Designing a minibinder against Leucine-rich repeat-containing protein 45-like isoform X1

The target is Leucine-rich repeat-containing protein 45-like isoform X1, from Euteleostomi.

Target sequence: MEDFRRTYLRLCKESGVEPQESMVARLQGGGAQGSSLDLSGQSLSAETCSVLARAFQRDTVFTEVLLSDCMLSEEGAKVLLSGLSGNTTVKVLDLKGNNLRSTGAEVLGKLLALNKTLRR

Starting binder: SDEDLSLEEVLDLVTRAQRRFARYLERHGPGAAIRFVRDDEEGYLLLELDGDDEEAAEVAALFNRAQRAAYSYMRRERERERQ

Folding the sequences together gives this model.
Amino acid sequence: MEDFRRTYLRLCKESGVEPQESMVARLQGGGAQGSSLDLSGQSLSAETCSVLARAFQRDTVFTEVLLSDCMLSEEGAKVLLSGLSGNTTVKVLDLKGNNLRSTGAEVLGKLLALNKTLRR
Amino acid sequence: SDEDLSLEEVLDLVTRAQRRFARYLERHGPGAAIRFVRDDEEGYLLLELDGDDEEAAEVAALFNRAQRAAYSYMRRERERERQ
């Protein structure tokens, strides 16, 4: 089983994204245990959200992704949800405390296979 | 039924659900308990709101209704294109 911290660092390198030191520390400190990824309280940049979205598209072992109070931007949340719509393993996504006012519109668009069709 | 909605009807339902959800988030701010849970049979994500009142239940129900209607429409369109 691949260490998710190593996955994060590899995807950052592939994406040209500077790894967040606090993210590396969280992943070393048990933020990824078994099938649960708990990054609650961790500030996540939009770039890190993009990296996580790519990780979810590669068949991670996580069934639970907890992102409470992560200071998500609308862009970051949108990109995470887009990555999760292609994922088949994650069963629960928790976004409590991220003040996502316009996310409802983007969530429906990203979660629906109709996104390109409905845009007309 | 929602499984027979036209594209226009689906888009209207989606718009209503989006507006209702946005208003809920505005009223409850950063503390809104937002959770998405994957439907085991259909595979799309459904909204859960951690509230004890009817507003949270109604907002989630409307969002999930729109989700199901859109999924149903797309499934019917794929079937039509195969034929």
């Amino acid at each position: 089983m691949e260490d998710f911290r190593r996955t994060y660092l590899r995807l950052c390198k592939e994406s040209g994204v500077e790894p967040q030191e606090s993210m590396v520390a969280r992943l070393q400190g048990g933020g990824a245990q078994g099938s649960s990824l708990d990054l609650s309280g961790q500030s996540l940049s939009a770039e890190t959200c993009s990296v996580l979205a790519r990780a979810f598209q590669r068949d991670t072992v996580f069934t639970e992704v907890l992102l409470s109070d992560c200071m998500l931007s609308e862009e970051g949340a949108k990109v995470l949800l887009s990555g999760l719509s292609g994922n088949t393993t994650v069963k629960v996504l928790d976004l409590k405390g991220n003040n996502l006012r316009s996310t409802g519109a983007e969530v429906l668009g990203k979660l629906l296979a109709l996104n390109k069709t409905l845009r007309r | 039924s929602d499984e027979d909605l036209s594209l226009e009807e689906v888009l209207d339902l989606v718009t209503r659900a989006q507006r209702r959800f946005a208003r809920y988030l505005e009223r409850h701010g950063p503390g809104a308990a937002i959770r998405f849970v994957r439907d085991d049979e259909e595979g799309y994500l459904l909204l859960e709101l951690d509230g004890d009142d009817e507003e949270a239940a109604e907002v989630a129900a409307l969002f999930n209704r729109a989700q199901r209607a859109a999924y149903s429409y797309m499934r019917r369109e794929r079937e039509r294109e195969r034929q």

Every structure and binding outcome here is computed rather than measured.

Q: On the binder's helices, Gln18 hydrogen-bonds to the backbone of target Ala105, while Leu25, Phe63 and Ala70 rest against target Arg101, Leu108 and Leu114, respectively. What follows from Q18H, L25I, F63S and A70Y?

A: The design ranks worse than its parent, the best design so far. No reliable binding pose emerges, and no single replacement can be blamed.

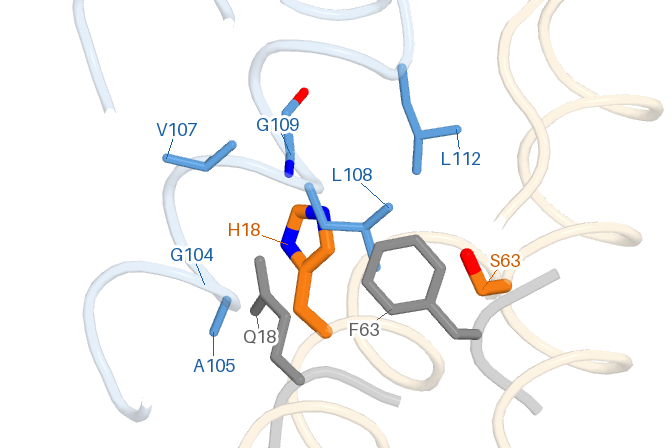
Q18H and F63S near target Ala105 and Leu108, with old side chains gray, new ones orange and target residues blue. Here and below, any dashes link polar atoms that lie close in one sampled model; the text goes by what most predictions agree on, which may be fewer bonds.

Q: Binder loop residue Ile34 pairs its backbone with target Leu95. Phe63 meets target Leu108, Gln67 meets target Leu112, and Val14 grazes that same Leu112. How do V14T, I34L, F63I and Q67R fare?

A: They rank worse and are dropped. The binder's placement becomes uncertain, so contacts offer no explanation.

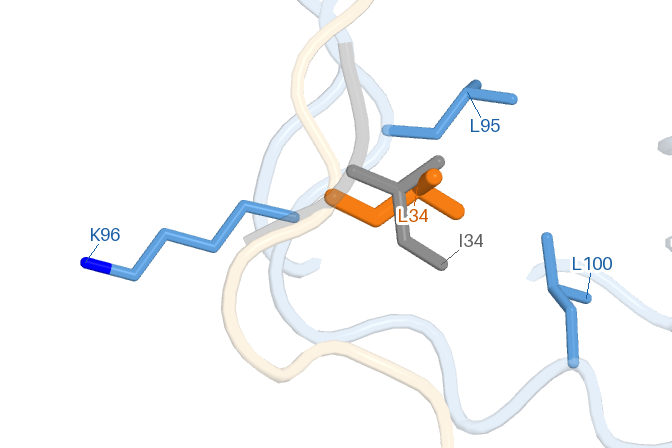
I34L, overlaid on the parent's pose, beside target Leu95, Lys96 and Leu100.

Q: Arg38, on the binder's first strand, hydrogen-bonds to the backbones of target Asn87, Val90 and Lys91. What does R38H do?

A: It ranks worse, with no dependable pose. Histidine probably lacks the reach and multiple donors that let arginine engage backbone carbonyls.

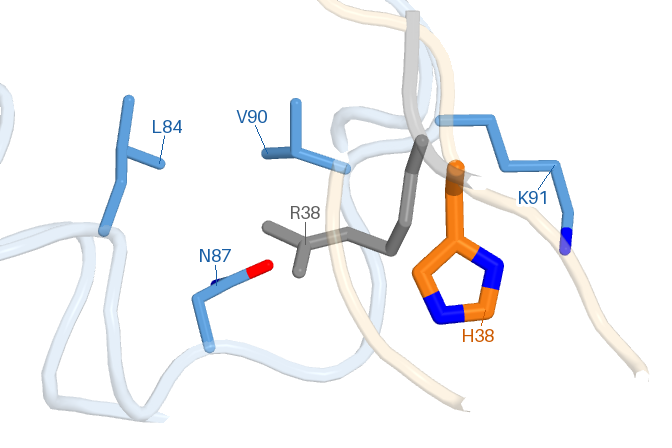
R38H near target Asn87, Val90 and Lys91.

Q: Binder Pro30 shares a backbone hydrogen bond with target Gly97, Leu11 grazes target Leu118, and Ala70 and Met74 meet target Leu114 and Ala113. What about L11H, P30M, A70M and M74W?

A: The ranking is about level, and the parent stays. Met30 touches target Gly97 and Asn99 without the hydrogen bond, Met70 meets target Leu112, and His11 and Trp74 make no lasting contact. These positions seem tolerant, though effects could cancel.

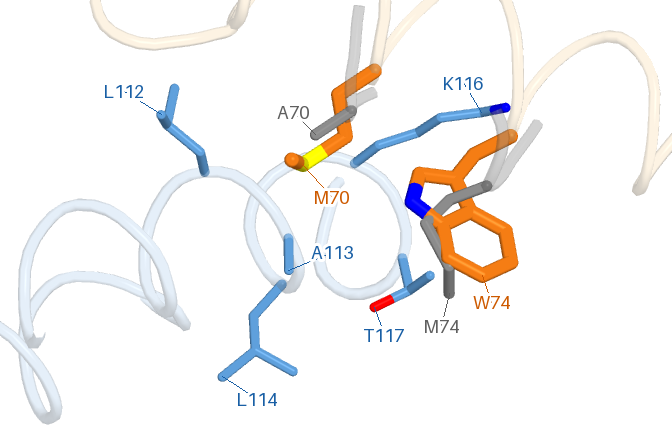
M74W and A70M near target Leu112, Ala113 and Leu114.

Q: Binder loop residue Gly31 only brushes target Lys96. Does G31D matter?

A: The ranking hardly moves, so glycine stays. Asp31 also just brushes the lysine, suggesting no useful salt bridge, although binder Val10 gains contact with target Leu114.

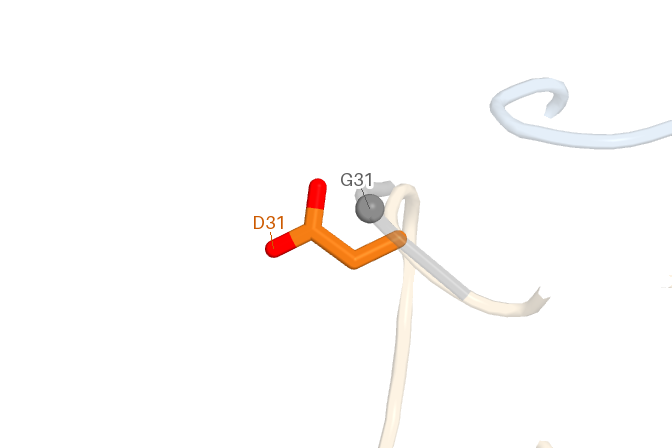
G31D, with no target residue close enough to draw.

Q: Binder Ala33 lies against target Lys96, and Gln67 against target Leu112. What comes of A33S with Q67M?

A: This design ranks worse. Its pose is unresolved, and either replacement could be responsible.

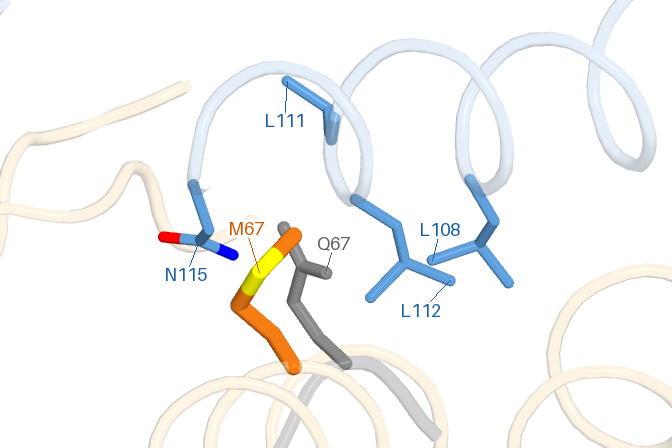
Q67M near target Leu108, Leu111 and Leu112.

Q: Binder Leu11 grazes target Leu118, and Phe63 leans on target Leu108. Where do L11D and F63G land?

A: About even with the parent, which is retained. Asp11 still grazes target Leu118, and Gly63 scarcely reaches target Leu112. The phenylalanine ring appears dispensable in this setting.

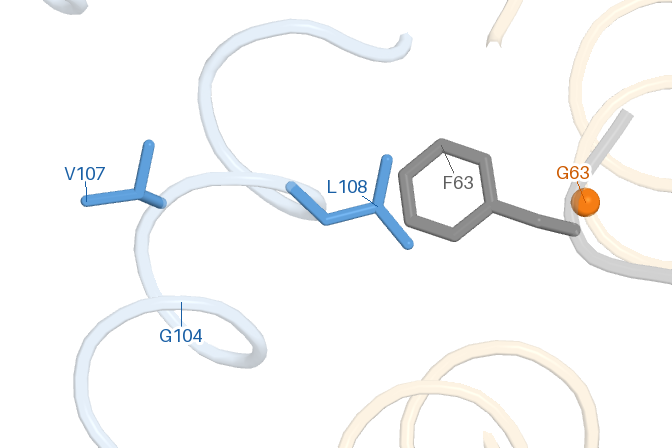
F63G near target Gly104, Val107 and Leu108.

Q: Binder strand residue Phe36 pairs its backbone with target Leu93 and nestles among target Leu93, Leu95 and Leu111. How does F36W compare?

A: Tryptophan ranks worse and yields no trustworthy pose. Its double ring may be too bulky for the space between these leucines.

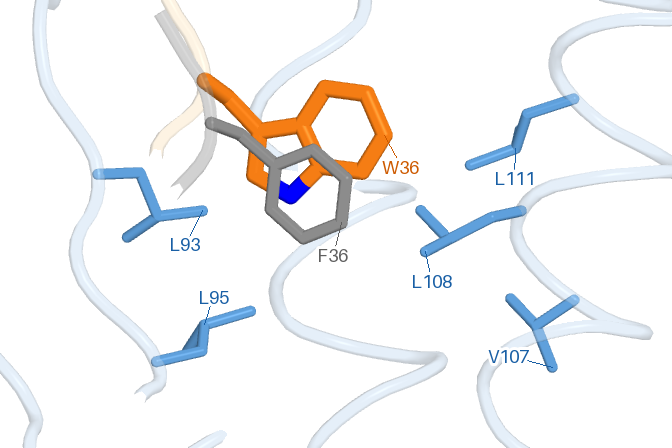
F36W among target Leu93, Leu95 and Leu111.

Q: Suppose that same leucine-facing binder position takes F36R, along with A22D at a helix position lacking steady target contact. What then?

A: The pair ranks worse, with the pose in doubt. Burying a charge among leucines is a plausible cost, but A22D may contribute.

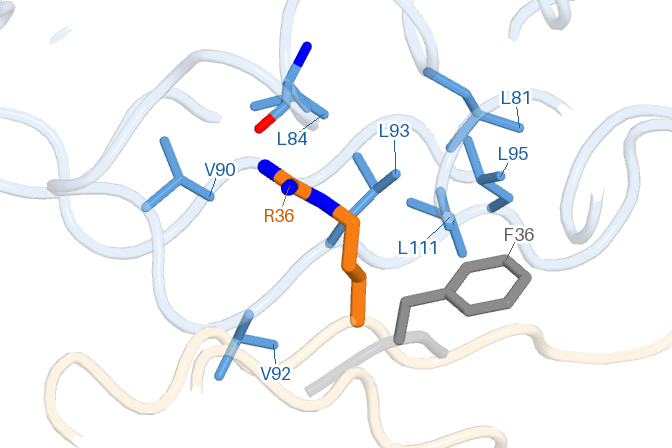
F36R, overlaid on the parent's pose, near target Leu93, Leu95 and Leu111.

Q: What happens with F63H alone, where the binder's ring contacts target Leu108?

A: The design ranks worse and cannot be placed reliably. Since glycine is tolerated here alongside L11D, a polar ring beside leucine is a likelier problem than lost bulk.

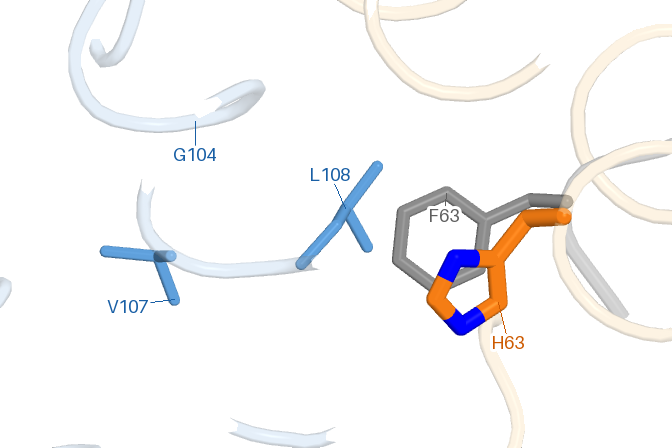
F63H near target Gly104, Val107 and Leu108.

Q: Binder Arg35 and Met74 contact target Val92 and Ala113. Ala32 skims target Lys96 and Gly97, and Leu45, on the binder's second strand, skims target Leu111. What do A32Q, R35Y, L45V and M74W bring?

A: Together they rank worse, with no clear pose. M74W also appears in an evenly ranked design, which hints at the other replacements without isolating one.

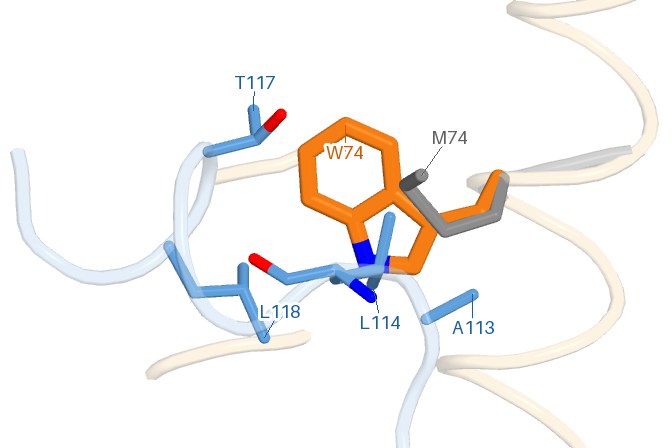
M74W, overlaid on the parent's pose, near target Ala113 and Leu114.

Q: Binder Ile34 and Phe36 pair with the target's strand at Leu95 and Leu93. On the binder's first helix, Val14 grazes target Leu112 and Glu26 has no steady partner. How do V14A, E26D, I34V and F36L do?

A: The design ranks better and becomes the parent. Both backbone pairings persist, with Val34 fitting against target Leu95 and Leu100, and Leu36 against target Leu93 and Leu108. Asp26 hydrogen-bonds to the backbone of target Ser102, Ala14 brushes target Leu118, and Gln18 gains target Glu106. Smaller side chains may let the surfaces settle together, but no replacement can take sole credit.

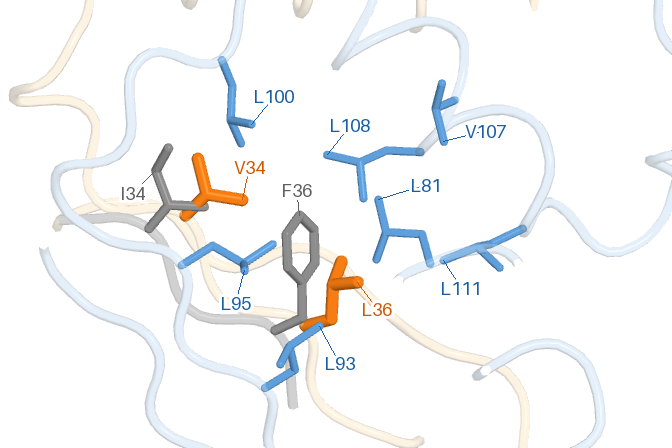
F36L and I34V near target Leu93, Leu95, Leu100 and Leu108.

Q: With binder Val34 now against target Leu95 and Leu100, what is the effect of V34M?

A: It ranks worse, so valine stays. Methionine keeps those contacts, and binder Val37 and Phe63 gain target Val92 and Leu108, but Pro30 loses its backbone bond to target Gly97. The longer side chain may displace the loop.

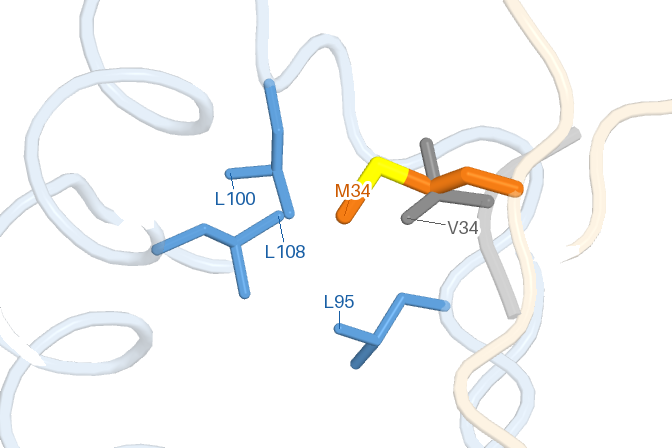
V34M beside target Leu95, Leu100 and Leu108.

Q: In this parent, Phe63 on the second helix sits against target Gly109 and Leu112. How does F63W fare?

A: It ranks far better and is carried forward. Trp63 lies on target Leu112, and binder Leu7 picks up target Leu118. The broad ring may cover this hydrophobic patch more fully, though the contacts alone do not explain so large a gain.

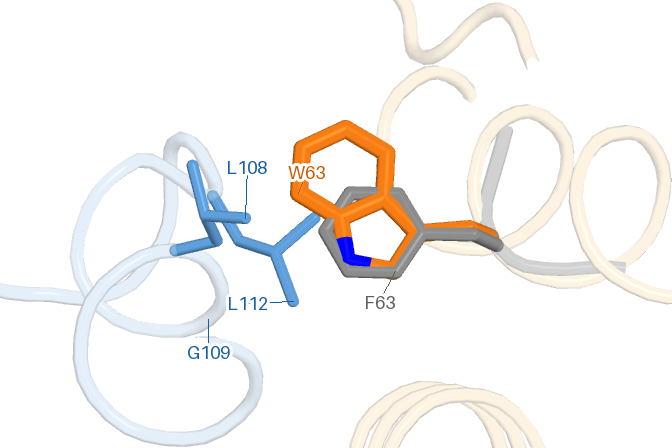
F63W near target Leu108, Gly109 and Leu112.

Q: On the binder's first helix, Leu11 now contacts target Leu114, and Phe21 contacts target Ala105 and Leu108. What follows from L11E with F21L?

A: The result ranks better, and both replacements are kept. Leu21 holds the same partners, Glu11 only skims target Leu114, and binder Trp63 and Ala70 gain target Leu108 and Ala113. A compact leucine may help the helices seat while glutamate suits an exposed edge, but the effects are not separated.

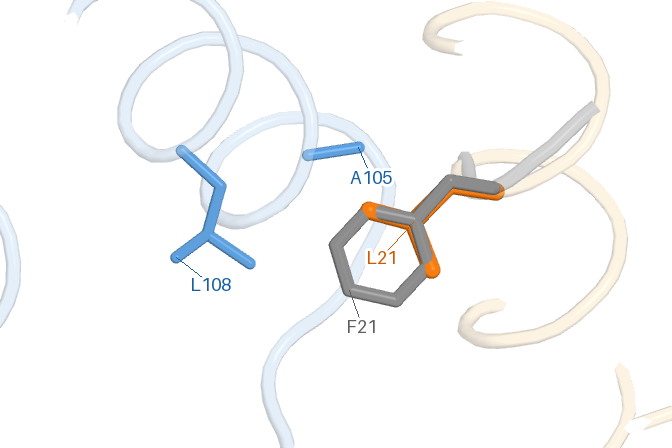
F21L beside target Ala105 and Leu108.

Q: Binder Gln67 now hydrogen-bonds to the backbones of target Leu111 and Ala113 and touches target Leu112. What does Q67I do?

A: Isoleucine ranks worse, and glutamine stays. Ile67 contacts target Leu112 and Leu114, but its side chain cannot hydrogen-bond. Other contacts come and go, including the loss of binder Ala70's with target Ala113. Hydrophobic contact apparently fails to repay the missing bonds.

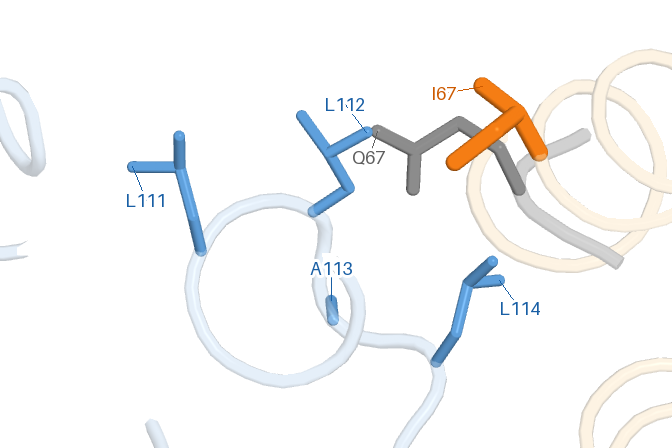
Q67I near target Leu111, Leu112, Ala113 and Leu114.

Q: Alongside those Gln67 bonds, binder Ala70 meets target Ala113 and Leu114, Leu7 grazes target Leu114, and Ala33 meets target Lys96. How do L7Y, A33L, Q67N and A70V compare?

A: The design ranks far worse. Asn67 still touches target Leu112 but loses the hydrogen bonds, Val70 keeps only target Leu114, and Tyr7 and Leu33 merely brush target Leu118 and Lys96. Asparagine may be too short, although the other replacements could share the blame.

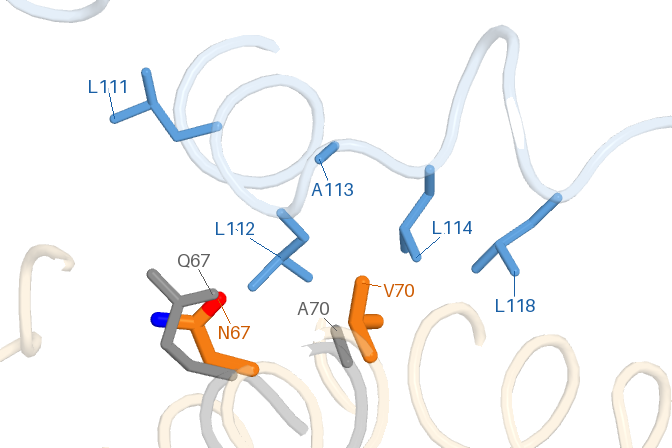
Q67N and A70V near target Leu111, Leu112, Ala113 and Leu114.

The best design overall carries L11E, V14A, F21L, E26D, I34V, F36L and F63W. It ranks far better than the start, and its interface is predicted with confidence.

Final binder: SDEDLSLEEVEDLATRAQRRLARYLDRHGPGAAVRLVRDDEEGYLLLELDGDDEEAAEVAALWNRAQRAAYSYMRRERERERQ

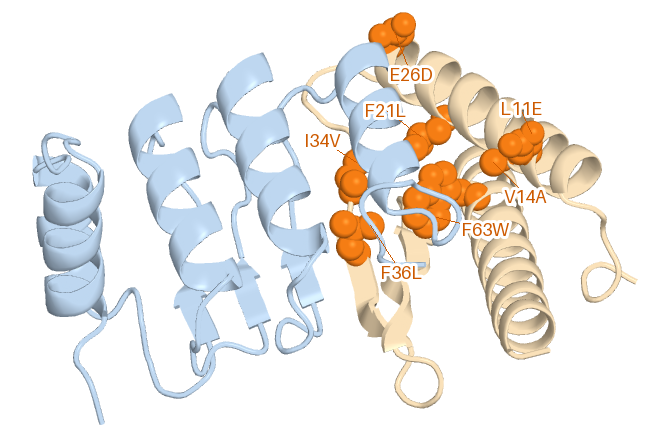
The final complex, with the target pale blue, the binder pale orange and side chains that differ from the start as orange spheres.

The predictions favor a binder whose residues 30 to 38 pair, backbone to backbone, with target Gly97, Leu95, Leu93 and Lys91. Modest hydrophobic side chains, the binder's Leu21, Val34 and Leu36, suit the surface around target Leu93, Leu100 and Leu108. Tryptophan at binder position 63, over target Leu108 and Leu112, gives the clearest single gain. Around that core, the favored polar side chains reach the target's backbone: Arg38 to Asn87 and Val90, Gln67 to Leu111 and Ala113, and, less firmly established, Asp26 to Ser102.

On the binder, the predictions argue against tryptophan and probably arginine at 36, methionine at 34, histidine at 38 or 63, and giving up glutamine at 67.